The target is an ATPase from Marivirga lumbricoides, or possibly one domain of it, and the binder is an antibody Fv.

Target sequence: MVAIEQINYIKSPSSKIYKTLTTQEGLSNIWTPKLKVKPEIGFVNEFDFDEGYLTKMKVQELRGNKWVLWECIDSDPEWVETKVSFELSENENVTTIVLKHFDWKEMTGFYRWCNYNWAMFLWRLKKYCEK

Starting design: VH: QVQLQQSGAELMKPGASVKISCKATGYTYKFFYIEWVKQRPGHGLEWIGEIIPEEGNTHYNEKFKGKATFTADKSSNTAYMQLSSLTSEDSAVYYCARLGSGFFGPKSYWGQGTSVTVSS VL: DIKMTQSPSSMYASLGERVTITCKASQDIDKMLNWFQQKPGKSPKTLIYRTAFLADGVPSRFSGSGSGQDYSLTISSLEYEDMGIYYCLQSLSYPWTFGSGTKLEIK

Computed backbone of the complex, before any changes:
Amino acid sequence: MVAIEQINYIKSPSSKIYKTLTTQEGLSNIWTPKLKVKPEIGFVNEFDFDEGYLTKMKVQELRGNKWVLWECIDSDPEWVETKVSFELSENENVTTIVLKHFDWKEMTGFYRWCNYNWAMFLWRLKKYCEK
Amino acid sequence: QVQLQQSGAELMKPGASVKISCKATGYTYKFFYIEWVKQRPGHGLEWIGEIIPEEGNTHYNEKFKGKATFTADKSSNTAYMQLSSLTSEDSAVYYCARLGSGFFGPKSYWGQGTSVTVSS
Amino acid sequence: DIKMTQSPSSMYASLGERVTITCKASQDIDKMLNWFQQKPGKSPKTLIYRTAFLADGVPSRFSGSGSGQDYSLTISSLEYEDMGIYYCLQSLSYPWTFGSGTKLEIK
Repeated sequence: MVAIEQINYIKSPSSKIYKTLTTQEGLSNIWTPKLKVKPEIGFVNEFDFDEGYLTKMKVQELRGNKWVLWECIDSDPEWVETKVSFELSENENVTTIVLKHFDWKEMTGFYRWCNYNWAMFLWRLKKYCEK
Repeated sequence: QVQLQQSGAELMKPGASVKISCKATGYTYKFFYIEWVKQRPGHGLEWIGEIIPEEGNTHYNEKFKGKATFTADKSSNTAYMQLSSLTSEDSAVYYCARLGSGFFGPKSYWGQGTSVTVSS
Repeated sequence: DIKMTQSPSSMYASLGERVTITCKASQDIDKMLNWFQQKPGKSPKTLIYRTAFLADGVPSRFSGSGSGQDYSLTISSLEYEDMGIYYCLQSLSYPWTFGSGTKLEIK
């Protein structure tokens, strides 16, 4: 099992970052505009990337302004049963975010491509939240 | 559904420039890549490069730097490729394509192709 | 640049025959190998992405396999509609590079 792990420093309150990561308004600005998202444990978030299927991420854990955990229950075959977490830690006017996409079966070329795209996701999140 | 509509065929003189358009409609995800591909008879397919129209980020095949320039107009959802200093080697069918929504998936979308003919 | 050596360059095969086309990369491409079909006068169509996954709407007689530098596309039972030119593409490393193509004809 392998994990993608990324860190970023965002000049924004953790409450704004958490809201961005857990609401339709937030995720539609940084990821995909066609989605269903609720910050409810057990809810299955749905994201459409024009792939012909929906990426379905079950909300497994939430701790307000600190922690989000999703489990992929349907998507690309390499994503199914992987998990995505966001850990937020605010100090003064800067929030540290640690993103993990873990439980990959192996390090594939697609894994490496996703690693790059998760960095772009965090950059878009940073730009959105620092506005 | 996602469709890529390209501009029509071009008959050009050597030394001129041509600008090919690729309009994307029916998409949801806005951070997609548009790939540009050249096809000459008997030479197969060549990847020219790519652009993310929403952000303007580009990658060029070094072989085509100076020949091809990518731009985009996100208000019209249109990507452009300009070919400069045309020669007979530039006579080809040019495709735009979306080969995966940033993660390579089960769907790809190809434009219908734009024929460019450079005659003396 | 990663060179893609595709073989054969052309072939004839009979209806119902099992057909295999190969691509060899000049270095390990981590299964980032895609297959396209182009019929005369048409745009290319993705058949297989990332070595073995069938693109949406592609018949199950098509399959892909491989790892490292060596990849193949198989048509289990050739049908008339399968005539055309087949290309592989590595998508691990810029610039992305295609194989030279395989023209498949039915005798």

The site combines an aromatic surface, including W31, F49, W79, F110 and W113, with the acidic pairs D50/E51 and D76/E78 and the basic residues R112 and R124. Target residues carry no prefix, while H: and L: mark the binder's heavy and light chains, each numbered sequentially. All structures and binding outcomes here are in silico predictions, not measurements. Each candidate is made from, and compared with, the best design so far, called the incumbent.

## Candidate 1: tryptophan at L:32

The change is M to W at position L:32, where methionine rests against G109. The candidate underperforms in silico. Tryptophan reaches F110 and W113 as well as G109, but H:F103 trades F110 for W31 and W118. The ring may gain its contacts by disturbing the neighbouring CDR-H3 loop.

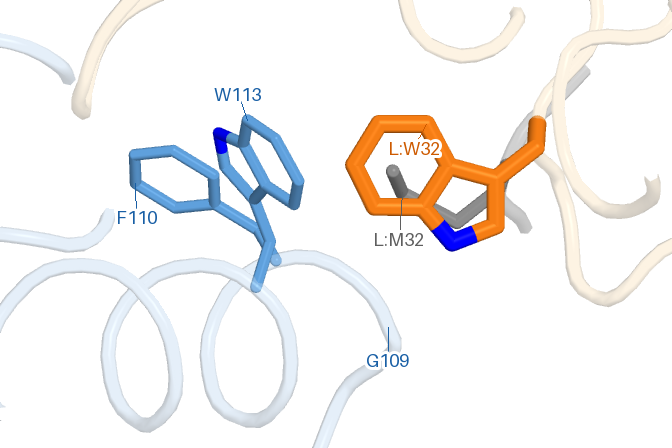
M to W at position L:32 beside G109, F110 and W113, with the old side chain gray, the new one orange and the target blue. Dashes in these pictures mark polar contacts in a single prediction; the description keeps to bonds found in a majority of the models.

## Candidate 2: histidine at L:32

M to H at position L:32 replaces the same neighbour of G109. It is predicted to weaken binding greatly. Histidine still touches G109, while several heavy-chain contacts shift. A rigid, polar ring is probably a poor substitute for flexible, nonpolar methionine.

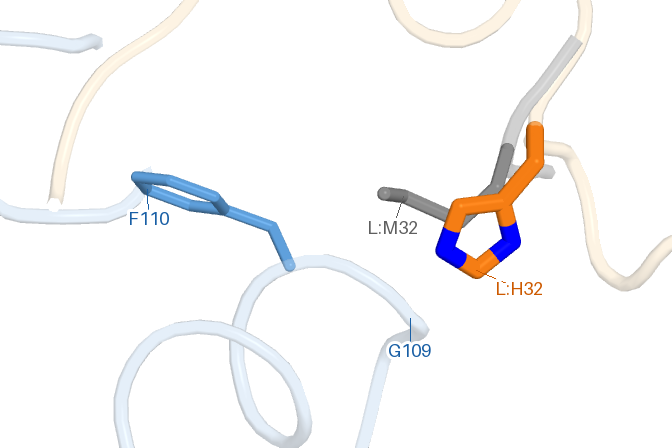
M to H at position L:32, with G109 and F110.

## Candidate 3: H:31 and L:30

F to Y at position H:31 comes with D to T at position L:30. The phenylalanine lies against W31 and R124, and the aspartate forms a salt bridge with R112. The pair outperforms in silico, giving a new incumbent. H:Y31 keeps only R124, while L:T30 exchanges the salt bridge for hydrogen bonds to the G109 backbone. These may seat CDR-L1 better, though neither change can be credited alone.

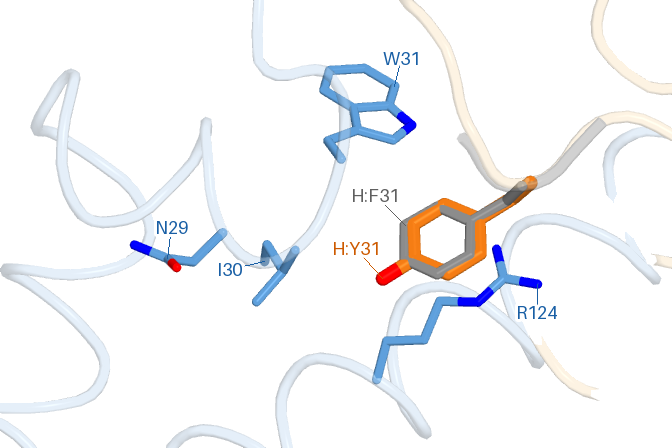
F to Y at position H:31, with W31 and R124.

## Candidate 4: H:29 and H:52

The changes are Y to F at position H:29 and I to Y at position H:52. H:Y29 contacts W31, T32 and F49 and hydrogen-bonds through its backbone to D50, whereas H:I52 only grazes M120 and R124. Predicted binding is much weaker, and the binder cannot be placed reliably. The lost hydroxyl or the added bulk could be responsible.

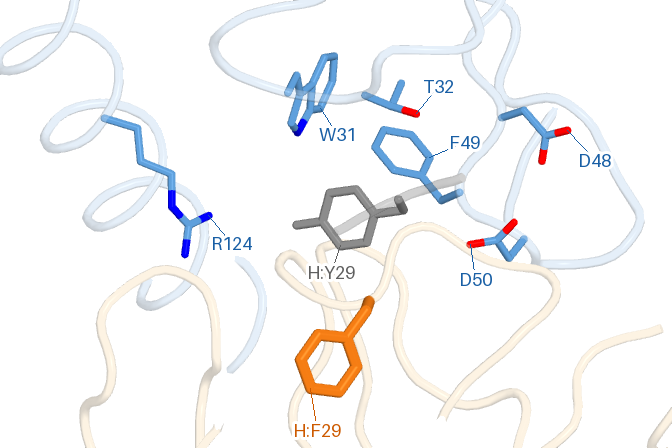
Y to F at position H:29, overlaid on the incumbent's pose near W31, T32, F49 and D50.

## Candidate 5: H:33 and L:30

Y to W at position H:33 alters a ring lying on W113, and T to L at position L:30 alters the hydrogen-bond partner of G109. Together they are predicted to strengthen binding, and both are kept. H:W33 spans W113 and Y116. L:L30 retains the backbone bond and nestles against G109 and R112, while H:F103 shifts its packing from W113 to W31, W79 and C114. Broader nonpolar contact plausibly explains the joint gain.

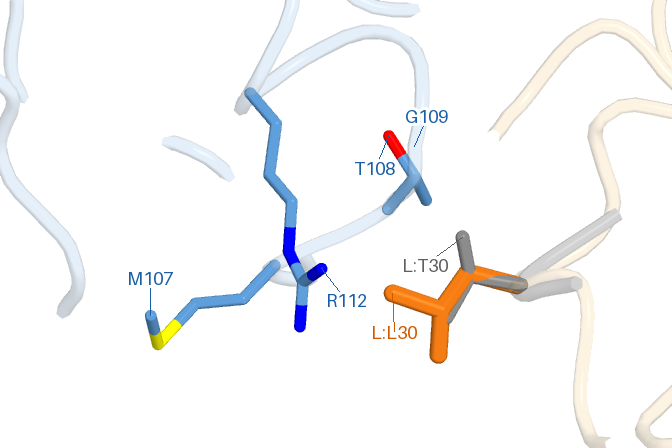
T to L at position L:30, with T108, G109 and R112.

## Candidate 6: aspartate at H:55

E to D at position H:55 shortens the acid that pairs with R124. This candidate underperforms the incumbent in silico. The salt bridge survives, so the contacts offer no explanation, although a shorter reach may strain its geometry.

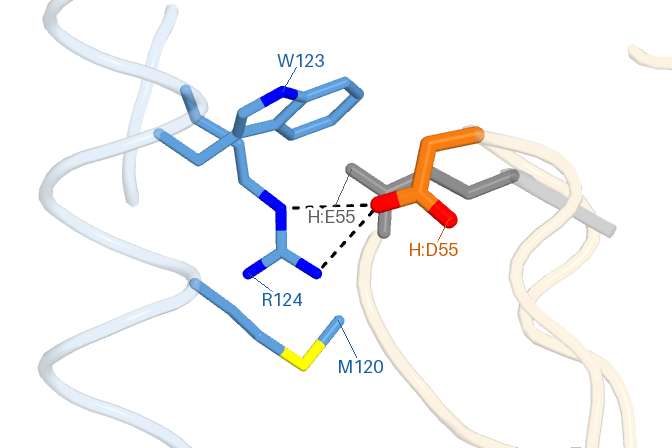
E to D at position H:55, with M120, W123 and R124.

## Candidate 7: H:31 and L:49

Y to N at position H:31 removes a ring from R124, and Y to T at position L:49 removes a framework ring that brushes D76. The pair is predicted to weaken binding sharply. H:N31 still meets R124, but L:T49 has no lasting target contact. Lost aromatic surface at either position may be the cost.

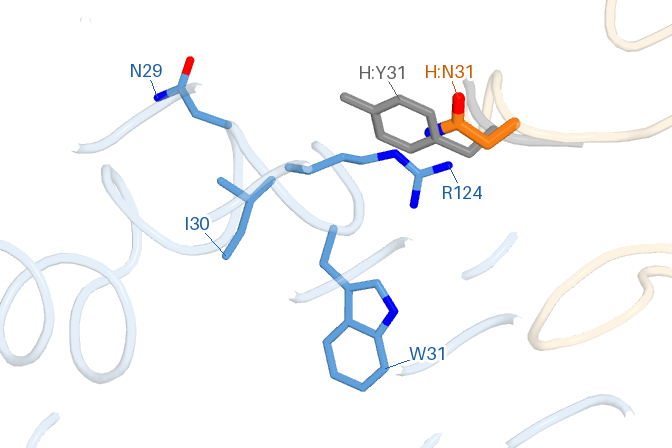
Y to N at position H:31, with W31 and R124.

## Candidate 8: tyrosine at L:32

M to Y at position L:32 replaces a methionine that now touches both G109 and F110. In silico, the candidate underperforms by a wide margin. Tyrosine contacts G109 and W113 but leaves F110, and H:F103 loses C114. With three different rings disfavoured, this position seems to need methionine's slim, adaptable shape.

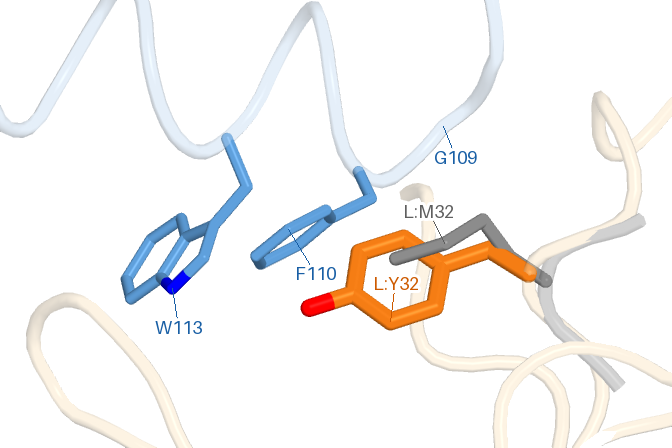
M to Y at position L:32, with G109, F110 and W113.

## Candidate 9: tryptophan at H:31

Y to W at position H:31 enlarges the ring against R124. Predicted binding is essentially unchanged, so tyrosine stays. Tryptophan adds I30 and W31, but this extra contact apparently brings little net benefit.

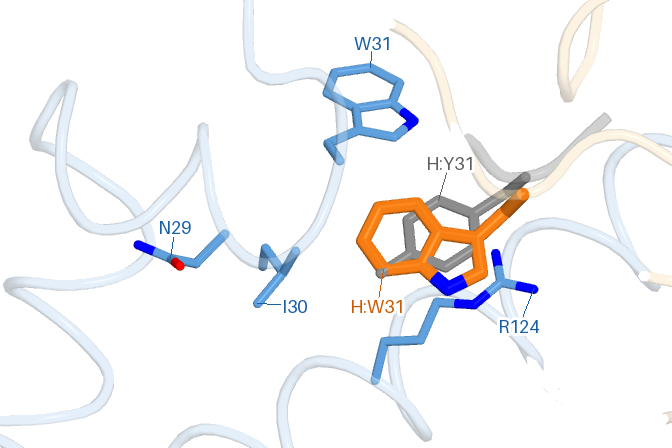
Y to W at position H:31, with I30, W31 and R124.

## Candidate 10: tryptophan at H:103

F to W at position H:103 affects a ring surrounded by W31, W79, C114, N117 and W118. The candidate matches the incumbent in silico and is not adopted. Tryptophan gains F49 and loses C114, while the H:G102 backbone bonds to N117. The pocket appears to accept either ring.

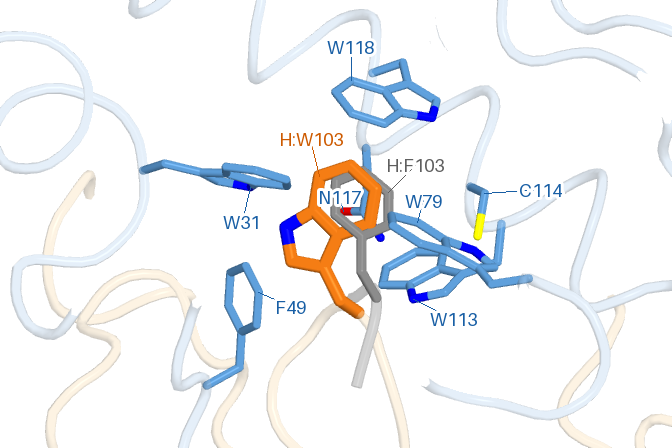
F to W at position H:103, with W31, F49, W79, C114 and W118.

## Candidate 11: H:103 and L:31

F to W at position H:103, in the same pocket, is joined by K to G at position L:31, whose lysine forms a salt bridge with E106. Computed binding stays level, and the incumbent stands. Tryptophan sits as before, and glycine makes no stable contact. Since the tryptophan alone is neutral, the E106 bridge probably contributes little.

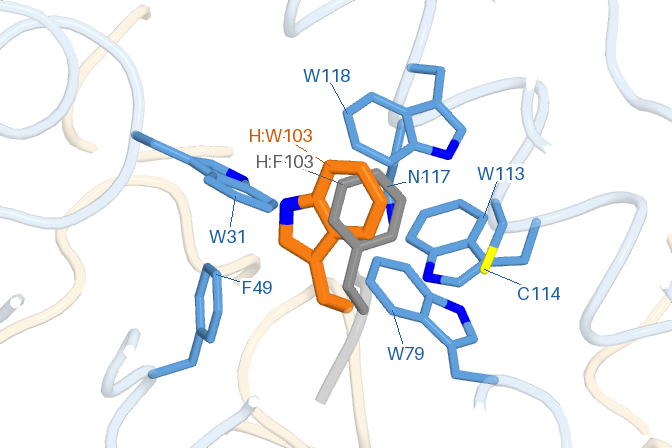
F to W at position H:103 in the paired candidate, with W31, F49, W79 and N117.

## Candidate 12: arginine at L:31

K to R at position L:31 offers E106 a different positive partner. The prediction is about the same, and lysine remains. Arginine holds no steady contact with the target, again suggesting that this bridge is dispensable.

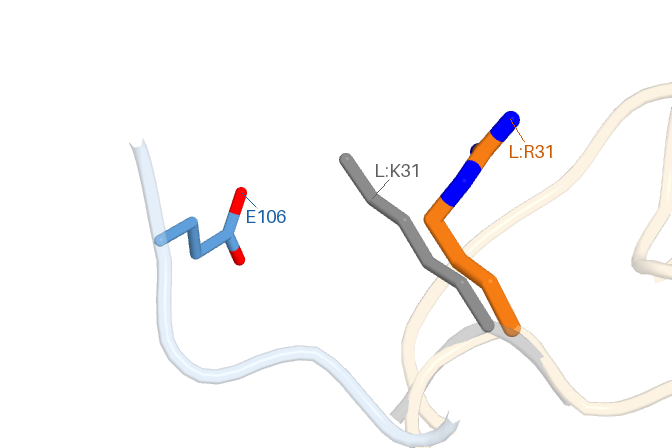
K to R at position L:31, with E106.

## Candidate 13: H:29 and H:109

Y to L at position H:29 replaces the ring on W31, T32 and F49, while Y to F at position H:109 replaces a hydrogen-bond partner of E51. The combination underperforms in silico. H:L29 keeps only F49 and loses the backbone bond to D50, and H:F109 merely skims D50 and E51. Either change could loosen the hold on this acidic stretch.

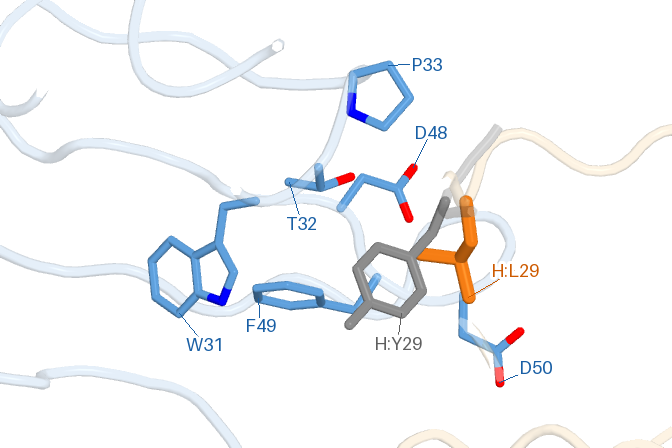
Y to L at position H:29, with W31, T32, F49 and D50.

## Candidate 14: histidine at H:105

G to H at position H:105 adds a side chain where CDR-H3 has no consistent target contact. The change is predicted to strengthen binding and enters the incumbent. Histidine lies against W113, and H:K107 gains a hydrogen bond to the E51 backbone. The ring likely fills unused space, and replacing glycine may also steady the loop.

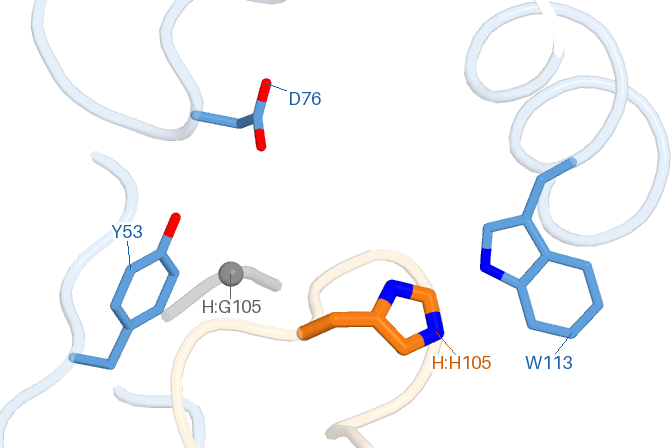
G to H at position H:105, with Y53, D76 and W113.

## Candidate 15: H:98 and L:30

R to F at position H:98 replaces the salt-bridge partner of D50, and L to Y at position L:30 replaces the leucine on T108, G109 and R112. The candidate underperforms heavily in silico. H:F98 finds no stable partner, while L:Y30 keeps T108, R112 and the backbone bond to G109. H:V2 also loses D50, H:W33 loses Y116, and H:S101 loses its bond to F49. Leaving D50 without its countercharge is a plausible cause, though the changes are not tested separately.

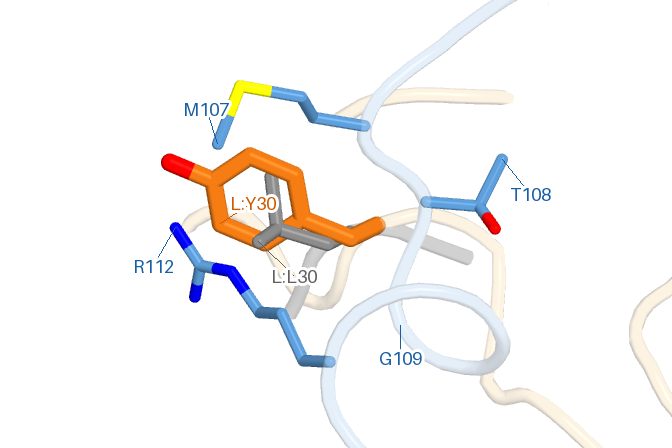
L to Y at position L:30, with T108, G109 and R112.

## What the target favours

Candidate 14 is the best design overall, and it far outperforms the start in silico. It carries H:Y31, H:W33, H:H105 and L:L30.

Final design: VH: QVQLQQSGAELMKPGASVKISCKATGYTYKYFWIEWVKQRPGHGLEWIGEIIPEEGNTHYNEKFKGKATFTADKSSNTAYMQLSSLTSEDSAVYYCARLGSGFFHPKSYWGQGTSVTVSS VL: DIKMTQSPSSMYASLGERVTITCKASQDILKMLNWFQQKPGKSPKTLIYRTAFLADGVPSRFSGSGSGQDYSLTISSLEYEDMGIYYCLQSLSYPWTFGSGTKLEIK

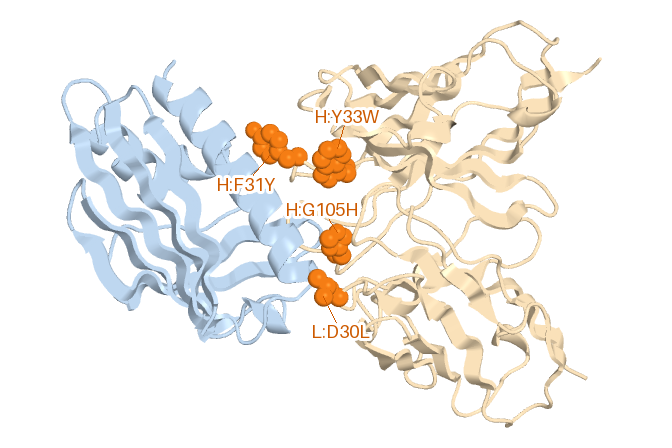
The final complex, with the target pale blue, the binder pale orange and the side chains that differ from the start as orange spheres.

The predictions favour rings against the target's aromatic surface: H:Y29 on W31 and F49, H:W33 and H:H105 on W113, and phenylalanine or tryptophan in the H:103 pocket. H:F104, never varied, covers F49, Y53, W79 and F110. At H:31, tyrosine and tryptophan serve about equally beside R124. Near G109, the favoured side chains are nonpolar and nonaromatic, namely leucine at L:30 and methionine at L:32.

The best modelled interface also pairs charges: H:R98 with D50, H:K107 with E51, L:R50 with D76 and E78, and H:E55 with R124. The charge at L:31 appears optional.

The predictions argue against rings at L:32 and a shorter acid at H:55. Less certainly, because the changes come in pairs, they also argue against replacing H:R98, H:Y29, H:Y109 or L:Y49, shrinking H:31, or placing tyrosine at H:52 or L:30. Added bulk seems most useful where it fills vacant space and leaves the surrounding polar bonds intact.